A binder for this site on an SCO family protein from Oxalobacteraceae faces a mixed chemical problem. Hydrophobic side chains lie beside charged residues and exposed backbone, so covering the greasy parts risks stripping water from polar groups that then need new partners. Every structure and outcome described here is computed, not measured.

The target sequence: MIQTVRPHLSALLLSSLCALALPAWATDAPAAPAAALPSTSLYQLPATLNNQDGKPFKLRDLRGHPVLVSMFYNSCEFVCPMLIDTMRQTQQALDPATRERLSMLLITFDPARDDIKALKTVARQRELDPAHWSVARTDAASVRKIAATLDIQYRRLESGEYNHTTVLVLLDGDGRVLGRTLKIGAVDPAFVQLIRDTAAAATAKSAAR

The starting design, a 76-residue minibinder: DNQEEEQEFFNILQQFFFAVRRYLRARGRKFTPRIRRLFWKMMIAYQKYMDGEISEEEFEKQLAELFEELAEEVFR

Computed backbone of the complex, before any changes:
Amino acid sequence: MIQTVRPHLSALLLSSLCALALPAWATDAPAAPAAALPSTSLYQLPATLNNQDGKPFKLRDLRGHPVLVSMFYNSCEFVCPMLIDTMRQTQQALDPATRERLSMLLITFDPARDDIKALKTVARQRELDPAHWSVARTDAASVRKIAATLDIQYRRLESGEYNHTTVLVLLDGDGRVLGRTLKIGAVDPAFVQLIRDTAAAATAKSAAR
Amino acid sequence: DNQEEEQEFFNILQQFFFAVRRYLRARGRKFTPRIRRLFWKMMIAYQKYMDGEISEEEFEKQLAELFEELAEEVFR
Repeated sequence: MIQTVRPHLSALLLSSLCALALPAWATDAPAAPAAALPSTSLYQLPATLNNQDGKPFKLRDLRGHPVLVSMFYNSCEFVCPMLIDTMRQTQQALDPATRERLSMLLITFDPARDDIKALKTVARQRELDPAHWSVARTDAASVRKIAATLDIQYRRLESGEYNHTTVLVLLDGDGRVLGRTLKIGAVDPAFVQLIRDTAAAATAKSAAR
Repeated sequence: DNQEEEQEFFNILQQFFFAVRRYLRARGRKFTPRIRRLFWKMMIAYQKYMDGEISEEEFEKQLAELFEELAEEVFR
């Protein structure tokens, strides 16, 4: 009985060794691991941002998790409070596991007036949890590139107000735009479902590693 | 399409919001959170109309009520 099992075990070991013998020479491929970004990714932009605590980061540092992103300016009294409240409500409509995987990002398109103190004030007044929320600024040229990639138009008026696109944008774990919603003031159920699906796909991808 | 119409309505409301704010500032009065919430209710009513949750008649009724409340706040 033991002798009839050994040939089967030897075949399994040979199969395992063949898998292990795949290929020392294949390991000389370029060591640009996981750093390859899709050509359409927002994270291709080399921008350095600063969050509400003055901590620098690059857009690509957000890689690995879905991101809910929008743009604002601090002195916006009409639409921006409604936008931010809608982002919070969208976050809260998710189950706890999905909320934990979702990063929230707000980028000012008015960096000249929105310094770190202004961003921290927004985060505090809106009760934005720093574990999930980044309220960020960058240079004006990077703002233009980010806004263009997110399909957010903006124009400063003589009053110091802005006309701007009001939209929530979902990024996947690699920084691709997966979807958008213009629904402000209420949670968009289809957009919530898109976030759930994106987070589930990211979890399956991580588990397969 | 509906996305372009919705953004156009938001832009019109924003222009109106700024006009009300200029009017109040010219009279030494503050723009209150109540006035801002009336504008937000107008945006929400429009989105409900565009989504088919309320009829055009119900939307027009809600707008008329909200404009009346706004006028009471602005011109008192």

The binder meets the target with two helices. Each design is made from the best design so far and compared with it. Edited residues belong to the binder, and the partners they touch belong to the target.

Gln47→Val replaces a helix 2 residue that hydrogen-bonds to the backbone of target Ile184. The edit is predicted to be advantageous and is kept. Valine only grazes Lys183, Ile184 and Ala186, while binder Gln3 gains hydrogen bonds and binder Gln14 loses some. The benefit may come from this resettling, since valine's own contacts do not explain it.

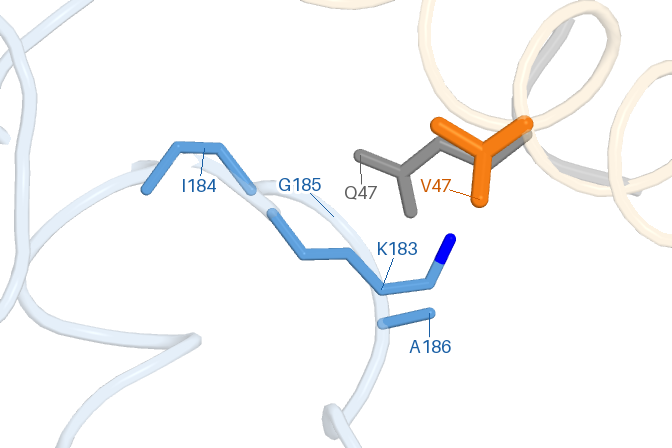
Gln47→Val near target Lys183, Ile184 and Ala186, with the old binder laid onto the new pose, the old side chain gray, the new one orange and target residues blue. Each close-up shows one of several predicted models, with close polar atoms joined by dashes; the text goes by what most predictions agree on, which may be fewer bonds.

Glu6→Ile and Leu13→Phe come together in helix 1, where glutamate forms a salt bridge with Lys183 and leucine rests on Phe78. The pair is expected to hurt and is dropped. Phe13 still meets Phe78, but Ile6 hardly reaches Leu182. The lost salt bridge is a plausible cause, though the edits are not separated.

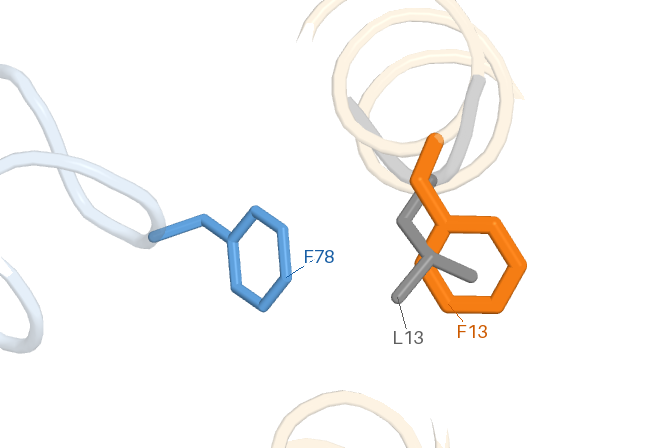
Leu13→Phe beside target Phe78.

Arg36→Val changes a helix 2 residue that lies against Glu77 and pairs with its charge. The design comes out ahead in the prediction, and the edit stays. Valine only brushes Glu77, but binder Gln14 regains a hydrogen bond to the Tyr162 backbone and binder Trp40 settles on Phe78. The shorter side chain may let its neighbors seat better.

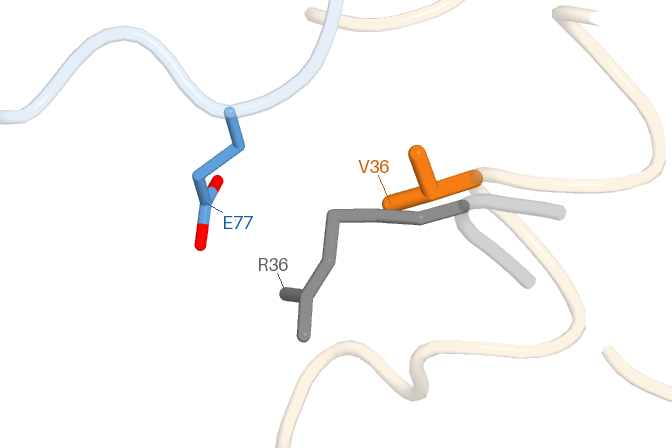
Arg36→Val beside target Glu77.

Met43→Gln alters a helix 2 residue that packs against Met82. It is expected to enhance affinity and is carried forward. Glutamine keeps that contact and adds a hydrogen bond to the Ile184 backbone, probably satisfying a polar group at the edge of the hydrophobic patch.

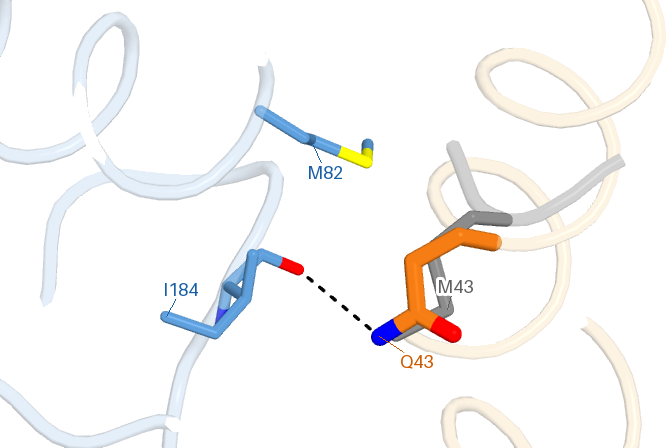
Met43→Gln with target Met82 and Ile184.

Gln43→Ile exchanges that glutamine, with its links to Met82 and Ile184, for a branched hydrocarbon. The edit is predicted to be very damaging and is discarded. Isoleucine touches Phe78 and Met82 but cannot make the hydrogen bond, and binder Phe10 loses contact with Phe78 and Val79. Hydrophobic packing alone seems a poor substitute here.

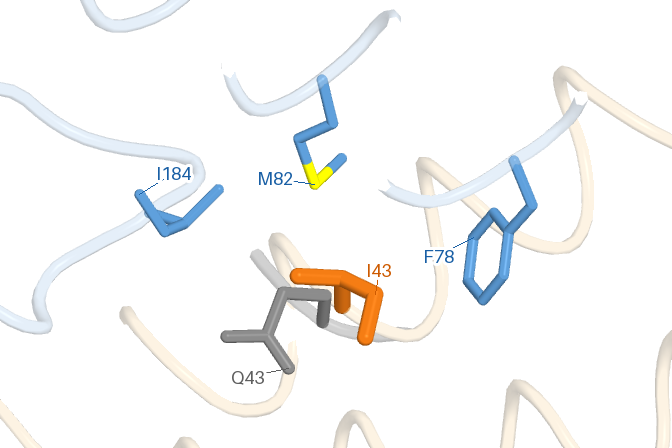
Gln43→Ile with target Phe78, Met82 and Ile184.

Gln43→Lys puts a positive charge at the same spot between Met82 and Ile184. The design falls far behind in the prediction, so glutamine stays. No reliable pose emerges from which to read contacts, but partly burying a charge would plausibly be costly.

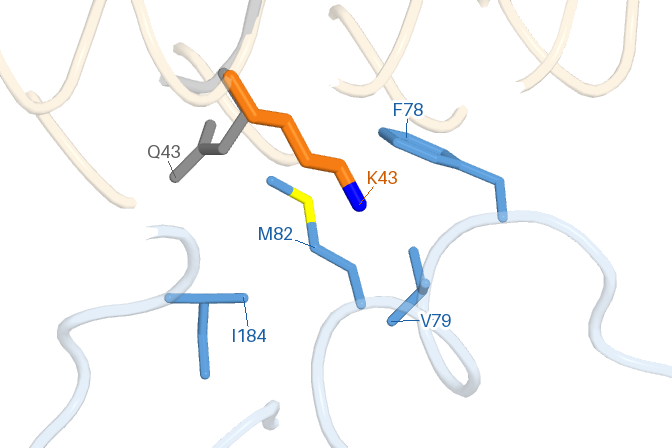
Gln43→Lys laid onto the earlier design's pose, among target Phe78, Val79, Met82 and Ile184.

Arg21→Lys edits a helix 1 residue that forms salt bridges with Glu77 and Glu161. It is expected to help and is retained. Lysine holds both bridges, and binder Phe18 now reaches Leu157. A smaller charged group may fit more easily between the two acids.

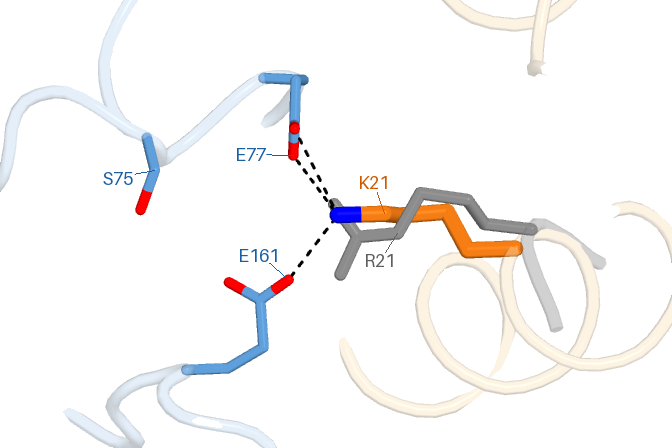
Arg21→Lys with target Ser75, Glu77 and Glu161.

Glu6→Asp shortens the side chain that pairs with Lys183 by one carbon. It is expected to reduce affinity sharply and is dropped. Aspartate loses the salt bridge, and binder Gln3 loses its hydrogen bonds to Thr181, Leu182 and Asp188. Reach appears to matter as well as charge.

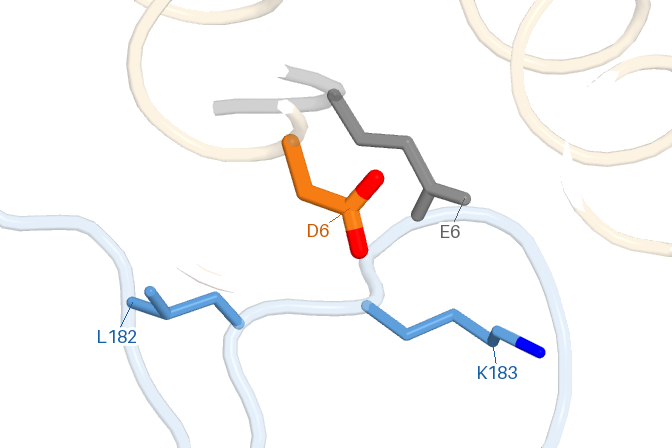
Glu6→Asp near target Leu182 and Lys183.

Trp40→Phe changes the helix 2 ring that covers Phe78, Pro81, Met82 and Asp85. The edit is predicted to be highly damaging and is not kept. The pose shifts, placing phenylalanine against Val79, Met82, Thr166 and Ile184 and breaking the hydrogen bonds of binder Gln3. A smaller ring with no polar group may fail to hold the binder in register.

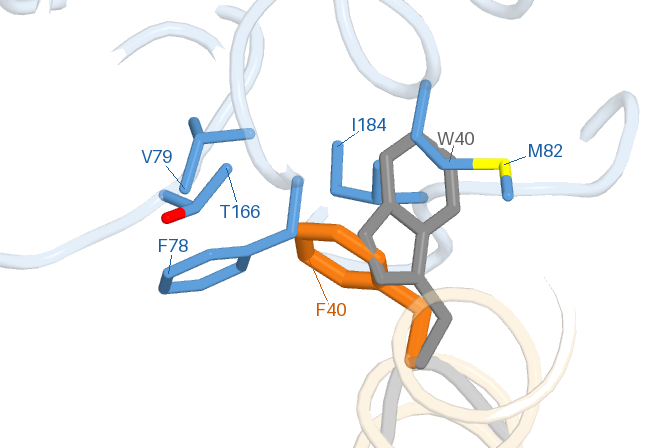
Trp40→Phe with the old binder laid onto the new pose, among target Phe78, Val79, Met82, Thr166 and Ile184.

Gln3→Ile replaces the residue near the start of helix 1 that hydrogen-bonds to Thr181, Asp188 and the Leu182 backbone. The design comes out behind in the prediction and is set aside. Isoleucine simply leans on Leu182, and binder Glu6 loses its salt bridge, suggesting that these polar contacts support one another.

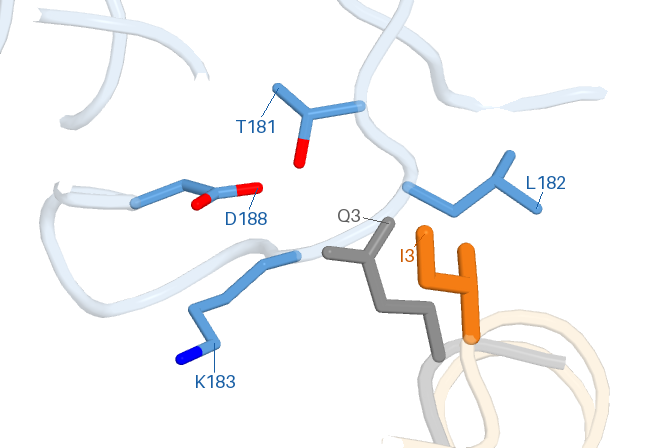
Gln3→Ile with target Thr181, Leu182, Lys183 and Asp188.

Leu13→Gln and Ile44→Val alter one residue on each helix, touching Phe78 and Met82 respectively. Together they are expected to hurt, and neither is kept. Gln13 still contacts Phe78, while Val44 only skims Met82 and Gly185. Thinner hydrophobic cover from either edit could be responsible.

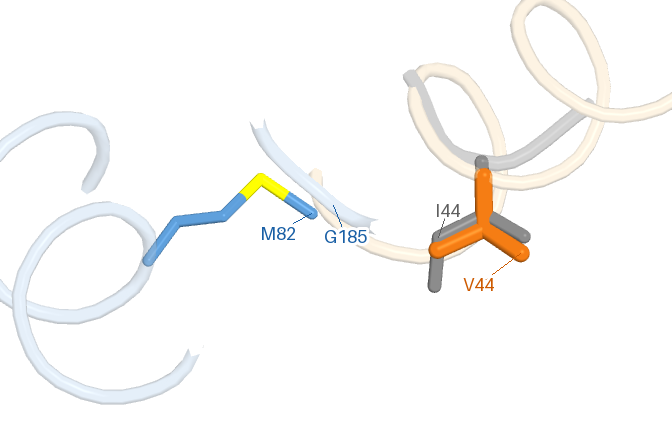
Ile44→Val near target Met82 and Gly185.

Gln15→Phe and Gln43→Glu replace two amides, the first hydrogen-bonded from helix 1 to Asn163 and the second to the Ile184 backbone. The pair is predicted to be severely damaging and is discarded. Phe15 finds no stable partner, and Glu43 keeps only the Met82 contact. A charged glutamate cannot donate a hydrogen bond as glutamine does, but either edit may contribute.

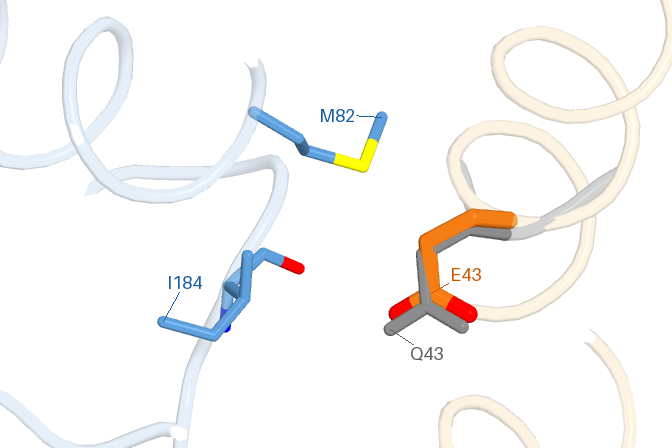
Gln43→Glu with target Met82 and Ile184.

Gln3→Phe and Phe10→Tyr both fall in helix 1, where glutamine bonds to Thr181, Leu182 and Asp188, and phenylalanine nestles among Phe78, Val79, Met82, Thr166 and Ile184. The design comes out far behind in the prediction and is dropped. Phe3 makes no lasting contact, and Tyr10 retains only Thr166. The lost hydrogen bonds and a hydroxyl in greasy surroundings are both possible causes.

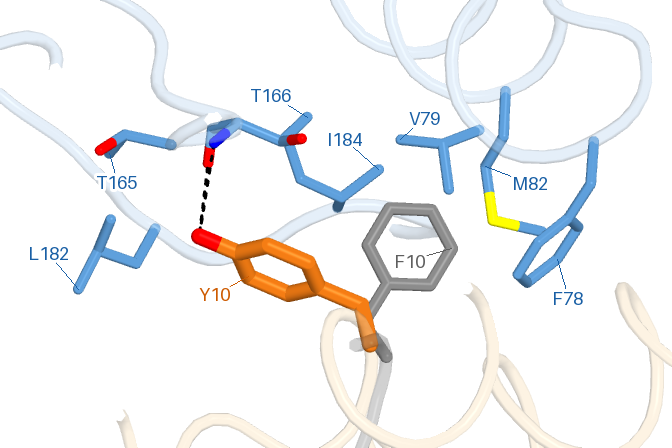
Phe10→Tyr among target Phe78, Val79, Met82, Thr166 and Ile184.

Phe10→Leu and Asn11→Gln change the occupant of that hydrophobic pocket and a neighbor that just grazes His164. The pair is expected to enhance affinity, and both edits are carried forward. Leucine keeps all of phenylalanine's partners except Met82, and Gln11 remains peripheral. Binder Trp40 gains a hydrogen bond to the Phe78 backbone, and binder Ile44 meets Gly185. Leucine may let helix 2 sit closer, though neither edit is tested alone.

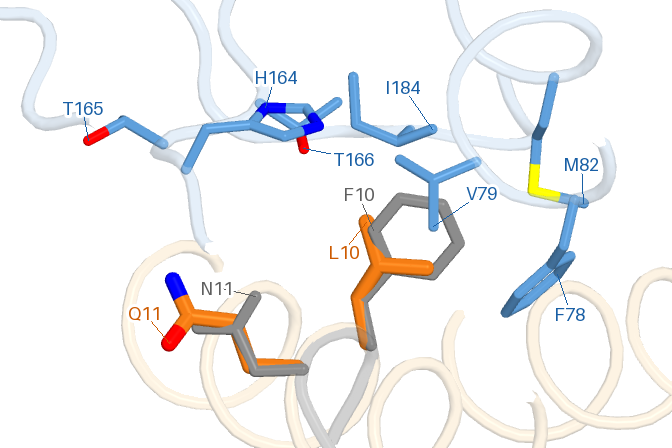
Phe10→Leu and Asn11→Gln with target Phe78, Val79, Met82, His164, Thr166 and Ile184.

Gln14→Asn shortens a helix 1 residue that touches Val79 and hydrogen-bonds to the Tyr162 backbone. It is predicted to be tolerated, with no clear change, so glutamine remains. Asparagine gives up the bond but lies against both Phe78 and Val79, perhaps an even trade.

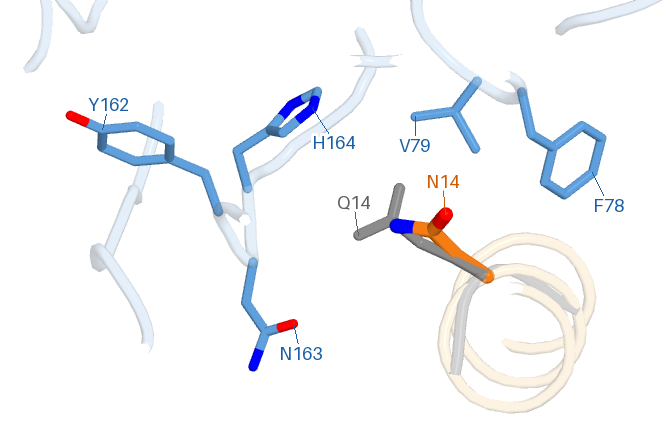
Gln14→Asn with target Phe78, Val79 and Tyr162.

Leu10→His places a polar ring where leucine contacts Phe78, Val79, Thr166 and Ile184. It is expected to reduce affinity and is not adopted. Histidine hydrogen-bonds to Thr166 but loses Phe78 and Ile184, and the new bond probably does not repay the lost packing.

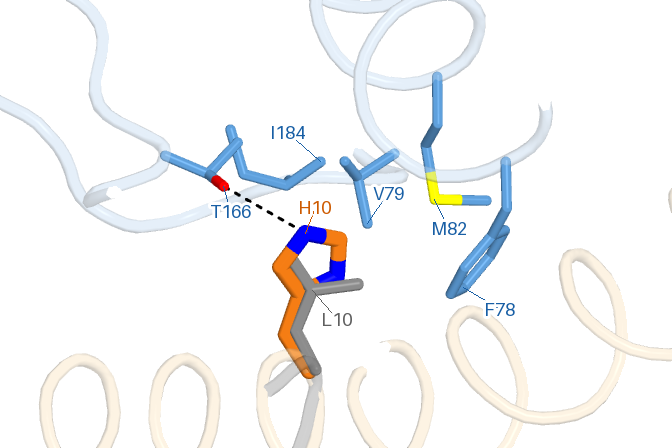
Leu10→His among target Phe78, Val79, Thr166 and Ile184.

Trp40→Tyr swaps the ring that spans Phe78, Pro81, Met82 and Asp85 and bonds to the Phe78 backbone. The design comes out about level in the prediction, and tryptophan stays. Tyrosine covers Phe78, Pro81 and Met82 and bonds to the Met82 backbone instead. Set against phenylalanine, this suggests that the position suits a ring bearing a hydrogen-bond donor.

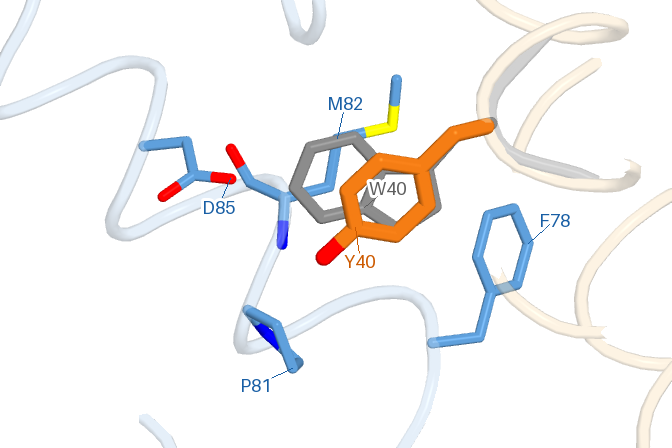
Trp40→Tyr with target Phe78, Pro81, Met82 and Asp85.

Gln7→Phe and Phe18→Tyr edit helix 1, where glutamine bonds to the backbone of Thr166 and Leu182, and phenylalanine rests on Leu157 and Glu161. The pair is expected to hurt badly and is dropped. Phe7 packs without those bonds, Tyr18 hydrogen-bonds to Tyr73, and binder Leu10 and Leu13 both lose Phe78. Either edit may have unseated the helix.

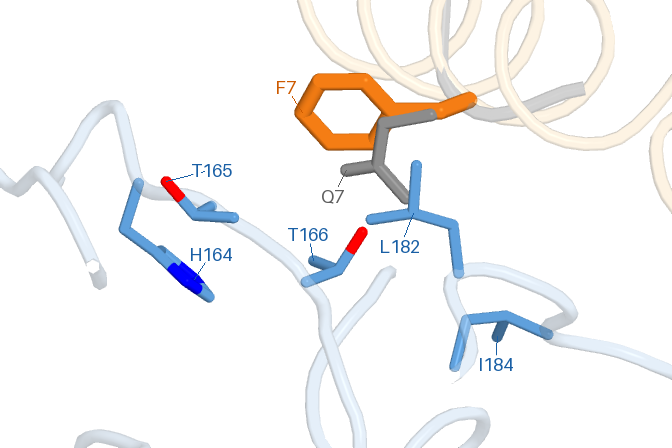
Gln7→Phe with target Thr165, Thr166 and Leu182.

The best design overall carries Phe10→Leu, Asn11→Gln, Arg21→Lys, Arg36→Val, Met43→Gln and Gln47→Val. It comes out far ahead of the start in the prediction, and its interface is modelled with confidence.

Its sequence: DNQEEEQEFLQILQQFFFAVKRYLRARGRKFTPRIVRLFWKMQIAYVKYMDGEISEEEFEKQLAELFEELAEEVFR

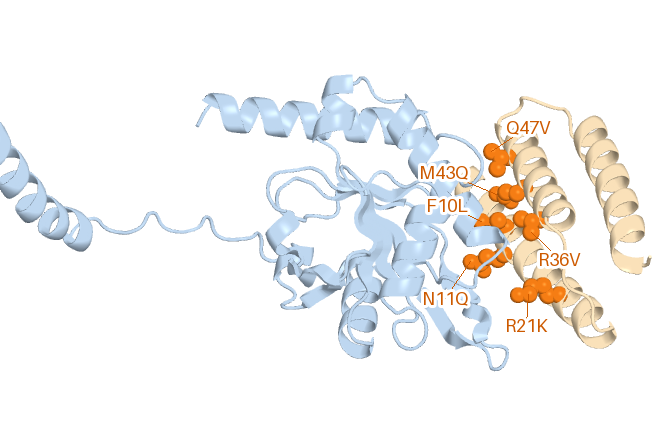
The whole final complex, with the target pale blue, the binder pale orange and the side chains that differ from the start as orange spheres.

Against this target, the predictions favor a hydrophobic center surrounded by well-placed polar groups. Binder Leu10, Leu13, Phe17, Phe39, Trp40 and Ile44 cover the patch around target Phe78, Val79 and Met82. Position 10 does best with a nonpolar side chain, and position 40 with tryptophan or tyrosine. Glutamines at binder positions 3, 7 and 43 hydrogen-bond to the target's backbone, with the clearest evidence at 43. At the rim, binder Glu6 reaches target Lys183, and binder Lys21 bridges target Glu77 and Glu161. Valine suffices at positions 36 and 47, and position 14 accepts either amide.

The predictions disfavor shortening Glu6, placing a polar ring at position 10 or phenylalanine at 40, giving position 43 a charge, and trading the glutamines at 3 and 43, and possibly 7, for hydrophobic side chains.